What a Nanobody Needs to Grip an EF-Hand Protein

The target was an EF-hand domain-containing protein from Thermomonosporaceae, possibly a single domain of a larger chain. The site was a mostly helical surface that mixed hydrophobic and polar side chains, with a few loop residues alongside.

Target sequence: MANVEDYRATFEMVDVDGDGYISAAELKNLMSALGQEITDSRAVEVIVEGDRSRDGKLSLEEFAQFVASYGI

Starting nanobody (VHH): QVQLQESGGGLVQPGGSLRLSCAASGSTISNMIMGWYRQDPGKGRELVALILSAAVKRYAGSVKGRFTISRDNAKNTVYLEMSSLKPEDTAVYYCNAIKFLRGGGREEFWGQGTQVTVSS

Here is the predicted structure of the unmutated complex.
Amino acid sequence: MANVEDYRATFEMVDVDGDGYISAAELKNLMSALGQEITDSRAVEVIVEGDRSRDGKLSLEEFAQFVASYGI
Amino acid sequence: QVQLQESGGGLVQPGGSLRLSCAASGSTISNMIMGWYRQDPGKGRELVALILSAAVKRYAGSVKGRFTISRDNAKNTVYLEMSSLKPEDTAVYYCNAIKFLRGGGREEFWGQGTQVTVSS
Repeated sequence: MANVEDYRATFEMVDVDGDGYISAAELKNLMSALGQEITDSRAVEVIVEGDRSRDGKLSLEEFAQFVASYGI
Repeated sequence: QVQLQESGGGLVQPGGSLRLSCAASGSTISNMIMGWYRQDPGKGRELVALILSAAVKRYAGSVKGRFTISRDNAKNTVYLEMSSLKPEDTAVYYCNAIKFLRGGGREEFWGQGTQVTVSS
């Protein structure tokens, strides 16, 4: 189970705008830095799958669940 | 601008251990992805380990269980603890820093490298 606080530092690093959410563009940039290039459409797909609030972005909790499920 | 300086490389016997350090200056590394890469002559750089936070790390399969990456943001330094070293770990090891930028880009910074040689 992901502990949300374990991912806060990483979330803040990726959330350059500091708006408390991670966009598809920020997610793609993170994956590229990790050596796992994804398409724009795949990044949107991940956001949609993880976006319980349907705002088109990931909150800290949703981000933590994604990163943990990805196996990082 | 951050400047990265590696240290701790050297000659070691197979099965031995080394600790590499990467001291950063000019900027804090607290908001950067830090990493170690290595390179054989005539080849591209290969990922060894990345660290985003204490809970978020990634290792190349060839080093899992033998190498540990860590960071000390108060000392502005990143470490690579290497154990059970093998001749195939022989390479120049480079420290890397990545900072995400507003607007979706990123900056990358590299150290000069430190030689690790594993030989009897």

Residues are numbered sequentially along each chain, without an antibody numbering scheme. Every structure and every effect on binding described here came from a computational prediction, with nothing measured. Each round mutated the best design so far and was compared with it.

Round 1. The binder received Val56Leu in CDR2 and Arg102Gly in CDR3. Val56 had rested on the target's Tyr7, and Arg102 on its Val16. Binding was modelled for the pair, which helped, and both mutations were carried forward. Leu56 still lay against Tyr7, while Gly102 only grazed the target's Val16 and Glu26. The binder's Ile33 reached target Met13 and its Arg106 engaged target Asn29 more fully, although its Ser53 lost a hydrogen bond to target Thr10. The interface may have settled more snugly, but neither mutation could be credited alone.

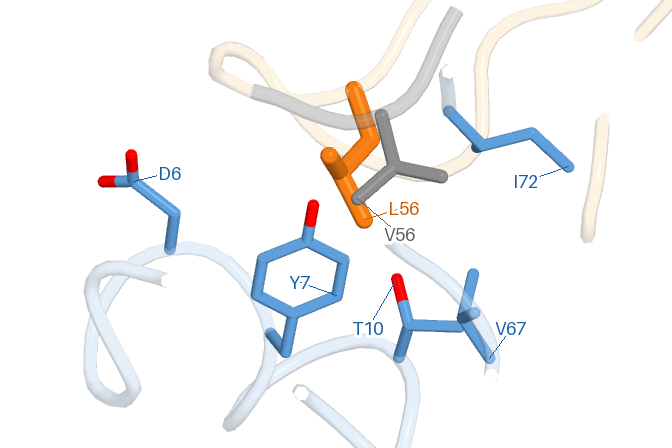
Val56Leu near target Tyr7, Thr10 and Ile72, with the old side chain gray, the new one orange and the target's residues blue. Each close-up shows one of several predicted models, with close polar atoms joined by dashes; the text goes by what most predictions agree on, which may be fewer bonds.

Round 2. Ile98Val shortened a CDR3 side chain that leaned on the target's Ala33. According to the prediction, the binder was no better or worse at holding the target, and Ile98 stayed. Valine hardly reached Ala33, so this small contact probably contributed little.

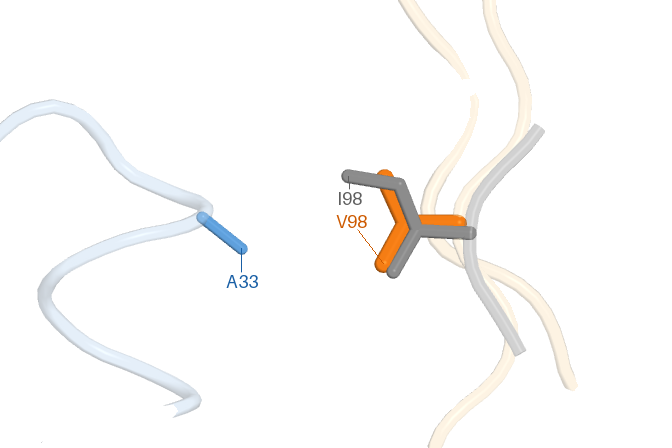
Ile98Val beside target Ala33.

Round 3. Leu56Gly in CDR2 was combined with Phe100Leu in CDR3. Leu56 had touched the target's Tyr7, while Phe100 had nestled among its Met13, Val14, Asn29, Leu30 and Ala33. Once these mutations were made, the predicted interaction was undermined, and both were dropped. Gly56 lost Tyr7, and Leu100 kept only Val14 and Leu30. The binder's Ser53 regained its hydrogen bond, but its Arg106 loosened on target Asn29. Reduced hydrophobic packing was the likely cost, though it could not be divided between the two positions.

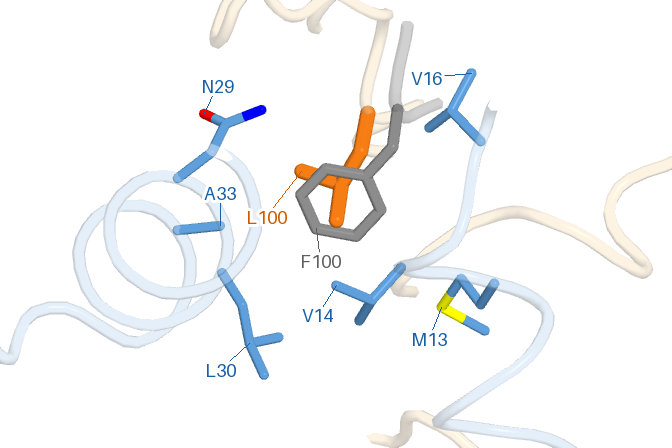
Phe100Leu among target Met13, Val14, Asn29, Leu30 and Ala33.

Round 4. Ile33Thr altered a CDR1 residue that lay against the target's Met13. In this variant, the binder's computed hold was weaker, so Ile33 remained. Threonine scarcely met Met13, and the binder's Arg106 left target Ala33, although its Leu56 gained contacts. A smaller, more polar side chain was probably a poorer partner for the greasy methionine.

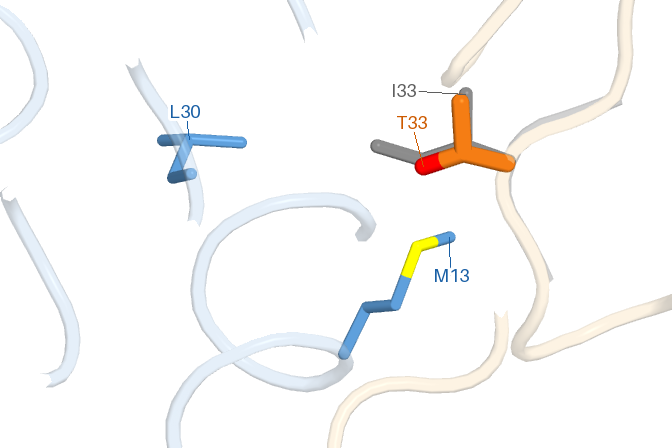
Ile33Thr near target Met13 and Leu30.

Round 5. Leu56Phe put an aromatic ring in CDR2, where leucine had packed against the target's Tyr7. For predicted binding, the mutation was detrimental, and it was discarded. Phe56 reached the target's Tyr7, Thr10, Leu34, Val67 and Ile72, but the binder's Ile33 came off target Met13 and its Arg58 lost a hydrogen bond to the backbone of target Leu34. The ring may have won its contacts by nudging the rest of the binder out of place.

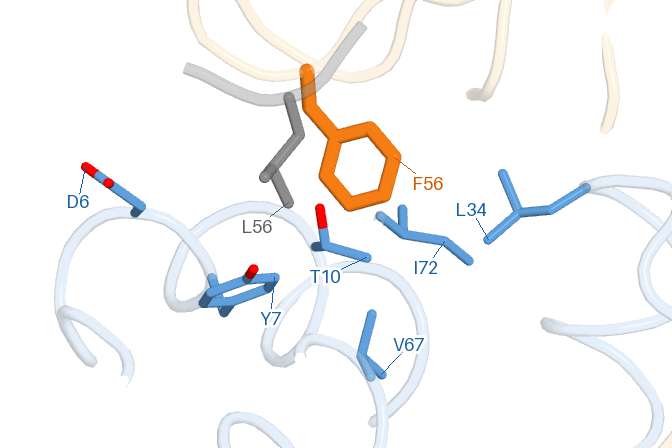
Leu56Phe near target Tyr7, Thr10, Leu34, Val67 and Ile72.

Round 6. Phe100Tyr added a hydroxyl to the CDR3 ring surrounded by the target's Met13, Val14, Asn29, Leu30 and Ala33. When binding was modelled, the mutation hurt it severely, and Phe100 was retained. The variant could not be placed reliably on the target, leaving no contacts to interpret. Plausibly, this largely hydrophobic pocket offered the hydroxyl neither room nor a hydrogen-bond partner.

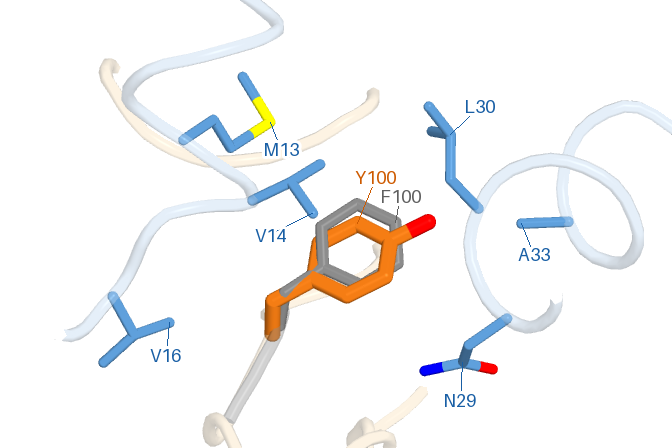
Phe100Tyr among target Met13, Val14, Asn29, Leu30 and Ala33.

Round 7. Gly104Ala added a methyl group to a CDR3 residue whose backbone hydrogen-bonded to the target's Asn29. The prediction made this binder better at holding the target, and it became the best design so far. Ala104 kept the bond, and the backbone of the binder's Gly103 formed another to Asn29, while its Arg106 packed less closely there. Alanine allows fewer conformations than glycine, so it may have steadied the loop in a shape suited to Asn29.

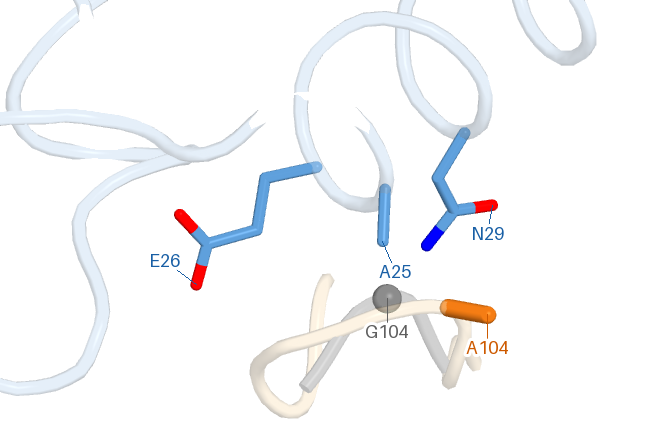
Gly104Ala near target Ala25, Glu26 and Asn29.

Round 8. Ser30Tyr enlarged a CDR1 residue that had no lasting contact with the target. With this mutation, the modelled interaction was preserved at about the same strength, and Ser30 stayed. Tyrosine found no steady partner either, which probably explained the indifference. The binder's Arg58 slipped off target Gln36 at no evident cost.

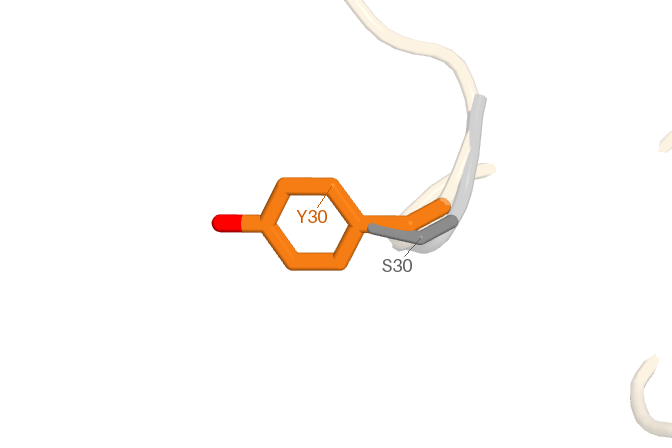
Ser30Tyr, with no target residue close enough to be drawn.

Round 9. Arg58Met replaced a CDR2 arginine that rested on the target's Gln36. In the resulting variant, the predicted hold was stronger, and Met58 was carried forward. It packed against the target's Leu34 and Ile72 instead. A flexible, uncharged side chain likely suited these hydrophobic neighbours better than a charged one.

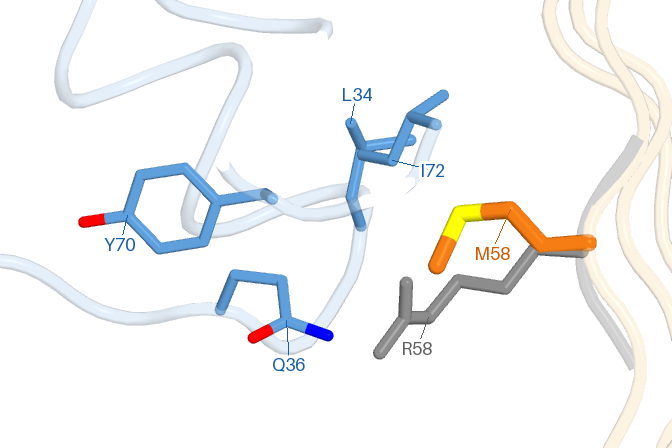
Arg58Met near target Leu34, Gln36, Tyr70 and Ile72.

Round 10. Asn31Met in CDR1 came with Leu50Trp in CDR2. Asn31 had only brushed the target's Met13, and Leu50 had sat against its Leu34. The pair was computed to be detrimental to binding and was set aside. Met31 packed on target Glu12 and Met13, and Trp50 on target Leu34 and Ile72. However, the binder's Met58 lost both its partners, and its Ile33 shifted from Met13 to Leu34. The larger side chains may have displaced useful contacts, though neither mutation was tested alone.

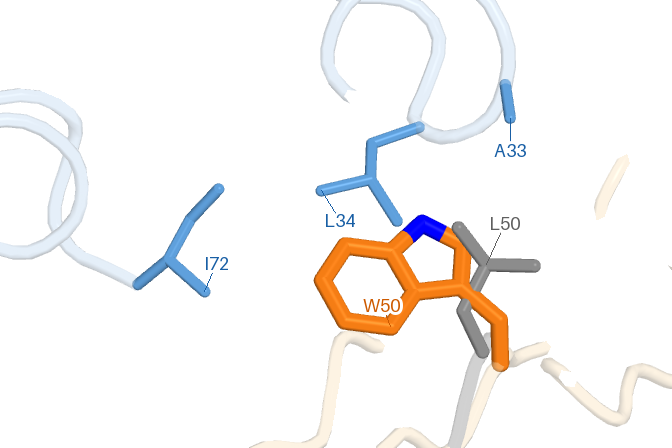
Leu50Trp near target Ala33, Leu34 and Ile72.

Round 11. Gly103Pro changed a CDR3 residue whose backbone hydrogen-bonded to the target's Glu26 and Asn29. Modelling indicated that the mutation badly hurt binding, so Gly103 remained. Pro103 merely packed against Glu26. The binder's Ala104 and Arg106 each lost a hydrogen bond to Asn29, although its Gly102 gained one. Proline lacks a backbone NH and restricts the chain's shape, and either feature could have disrupted this network.

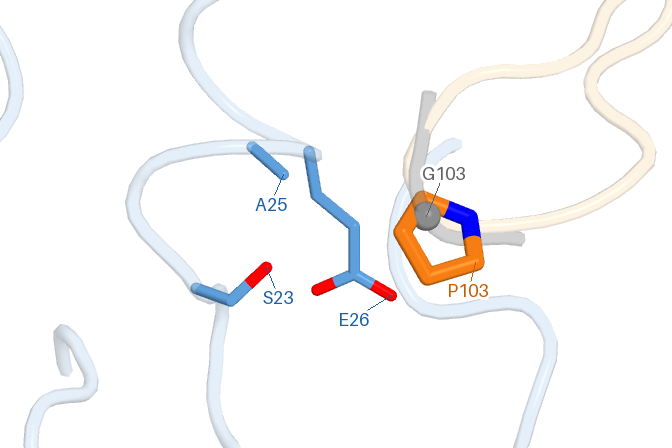
Gly103Pro near target Ser23, Ala25 and Glu26.

Round 12. Gly102Arg and Glu107Asp were made together in CDR3. Gly102 had skimmed the target's Val16 and Glu26, while Glu107 had no steady partner. According to the prediction, the binder held the target about as well as before, and neither mutation was kept. Arg102 formed a salt bridge with target Asp17, and Asp107 stayed unengaged. The binder's Ala104 gained packing on target Ala25 and Glu26, but its Gly103 lost its hydrogen bonds. The gains and losses may have cancelled.

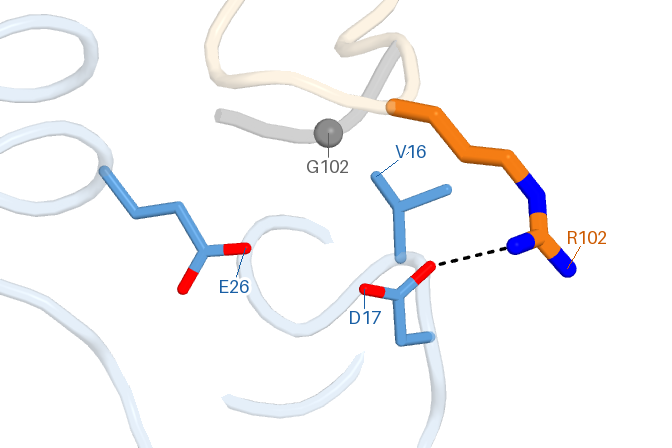
Gly102Arg near target Val16, Asp17 and Glu26.

Round 13. Arg106Thr removed a CDR3 arginine that hydrogen-bonded to both the side chain and backbone of the target's Asn29 and lay across its Ala33. Once it was made, the computed interaction was weakened, and Arg106 stayed. Threonine made only glancing contact with Asn29, and the binder's Gly103 and Ala104 lost their backbone hydrogen bonds too. It was probably too short to do the arginine's work.

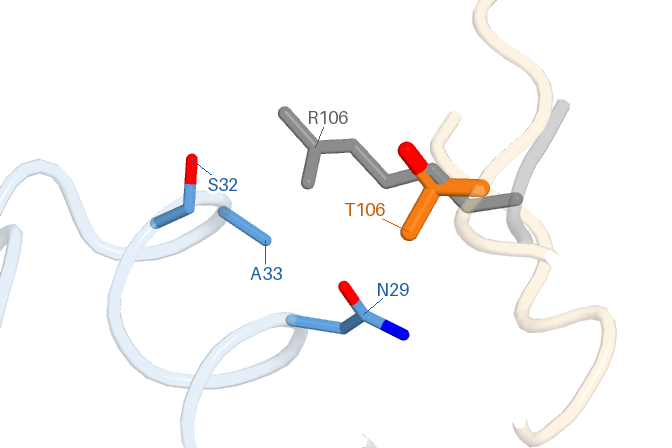
Arg106Thr near target Asn29, Ser32 and Ala33.

Round 14. Arg106Ser replaced the same arginine, with its contacts to target Asn29 and Ala33. In this variant, the predicted hold was weaker, and the mutation was dropped. Serine also hardly reached Asn29, but the loop's other hydrogen bonds survived. This suggested that the arginine's own contacts mattered, apart from any support it gave its neighbours.

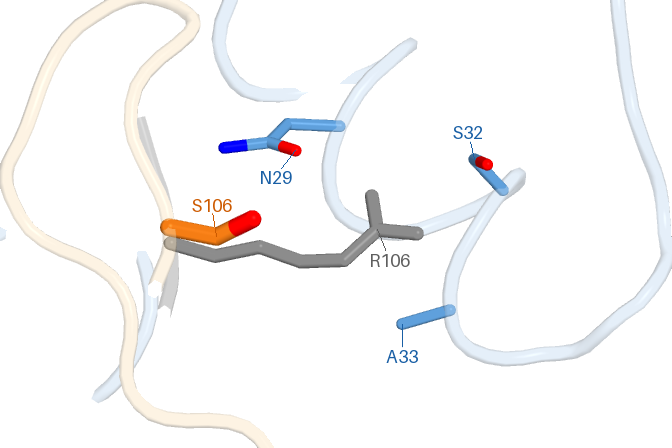
Arg106Ser near target Asn29, Ser32 and Ala33.

Round 15. Ser30Arg in CDR1 was paired with Glu107Asp in CDR3, and neither original residue had touched the target consistently. For predicted binding, the pair was neutral, and the best design so far stood. Arg30 just grazed target Met13, and Asp107 again found no partner. Both positions seemed too peripheral to matter much.

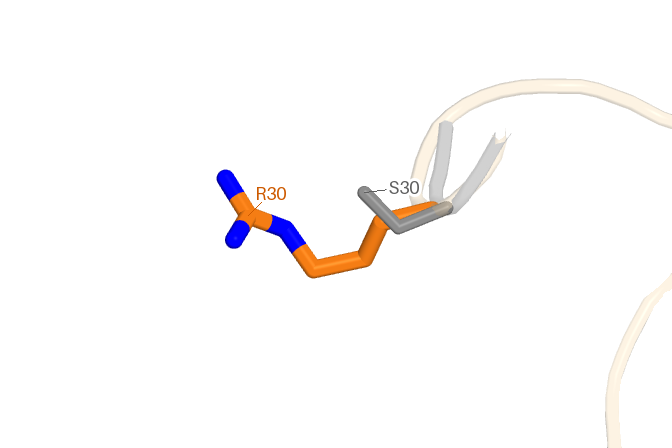
Ser30Arg, with no target residue close enough to be drawn.

Round 16. Leu56Phe was tried again, now with Ala104 and Met58 present in the binder and with Leu56 touching the target's Tyr7 and Ile72. Binding was modelled for the mutation, which hurt it greatly, and Leu56 was retained. Phe56 kept both partners and added target Thr10 and Val67, with no losses seen elsewhere. The contacts did not explain the result, although a poor fit of the bulky ring would be consistent with both attempts.

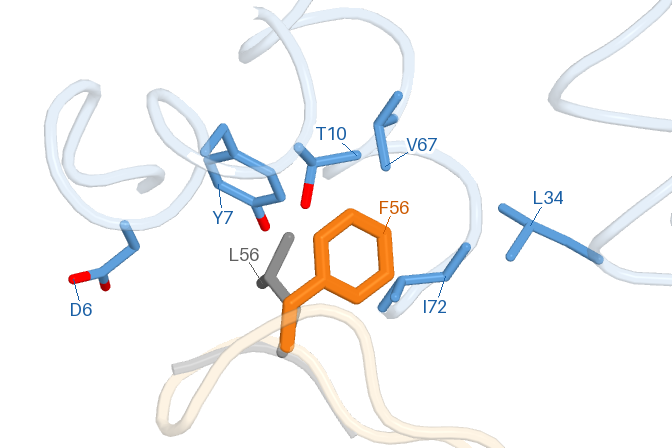
Leu56Phe near target Tyr7, Thr10, Val67 and Ile72.

The best design overall came from round 9 and carried Val56Leu, Arg58Met, Arg102Gly and Gly104Ala. It was predicted to bind far better than the starting nanobody, with moderate confidence in the modelled interface.

Final nanobody: QVQLQESGGGLVQPGGSLRLSCAASGSTISNMIMGWYRQDPGKGRELVALILSAALKMYAGSVKGRFTISRDNAKNTVYLEMSSLKPEDTAVYYCNAIKFLGGAGREEFWGQGTQVTVSS

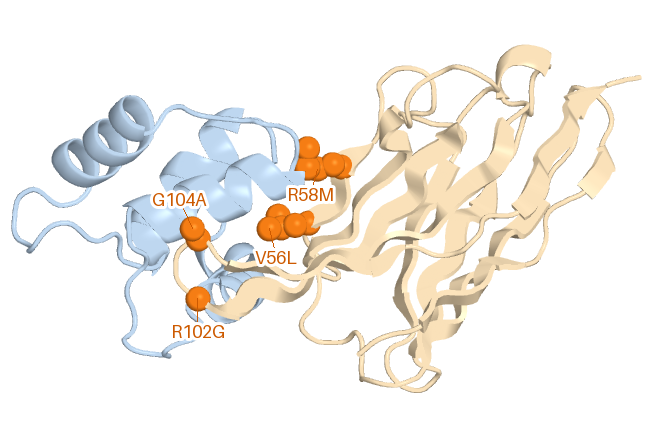
The whole final complex, with the target pale blue, the binder pale orange and the side chains that differ from the start as orange spheres.

The predictions favored a binder that covered the target's hydrophobic surface with well-fitted side chains. Phenylalanine at binder position 100 filled the pocket around target Met13, Val14 and Leu30, with isoleucine at 33 also covering Met13. In CDR2, leucine at 56 suited target Tyr7 and Ile72, and methionine at 58 suited Leu34 and Ile72. Leucines at 50 and 52 completed that patch, though neither was varied alone.

The polar anchor was the target's Asn29. Here the predictions favored backbone hydrogen bonds from the binder's Gly103, Ala104 and Gly105, together with the long reach of its Arg106. They disfavored tyrosine at 100, proline at 103, threonine at 33, short side chains at 106 and phenylalanine at 56, despite that ring's extra contacts. The substitutions tried at 30, 98 and 107 made little predicted difference.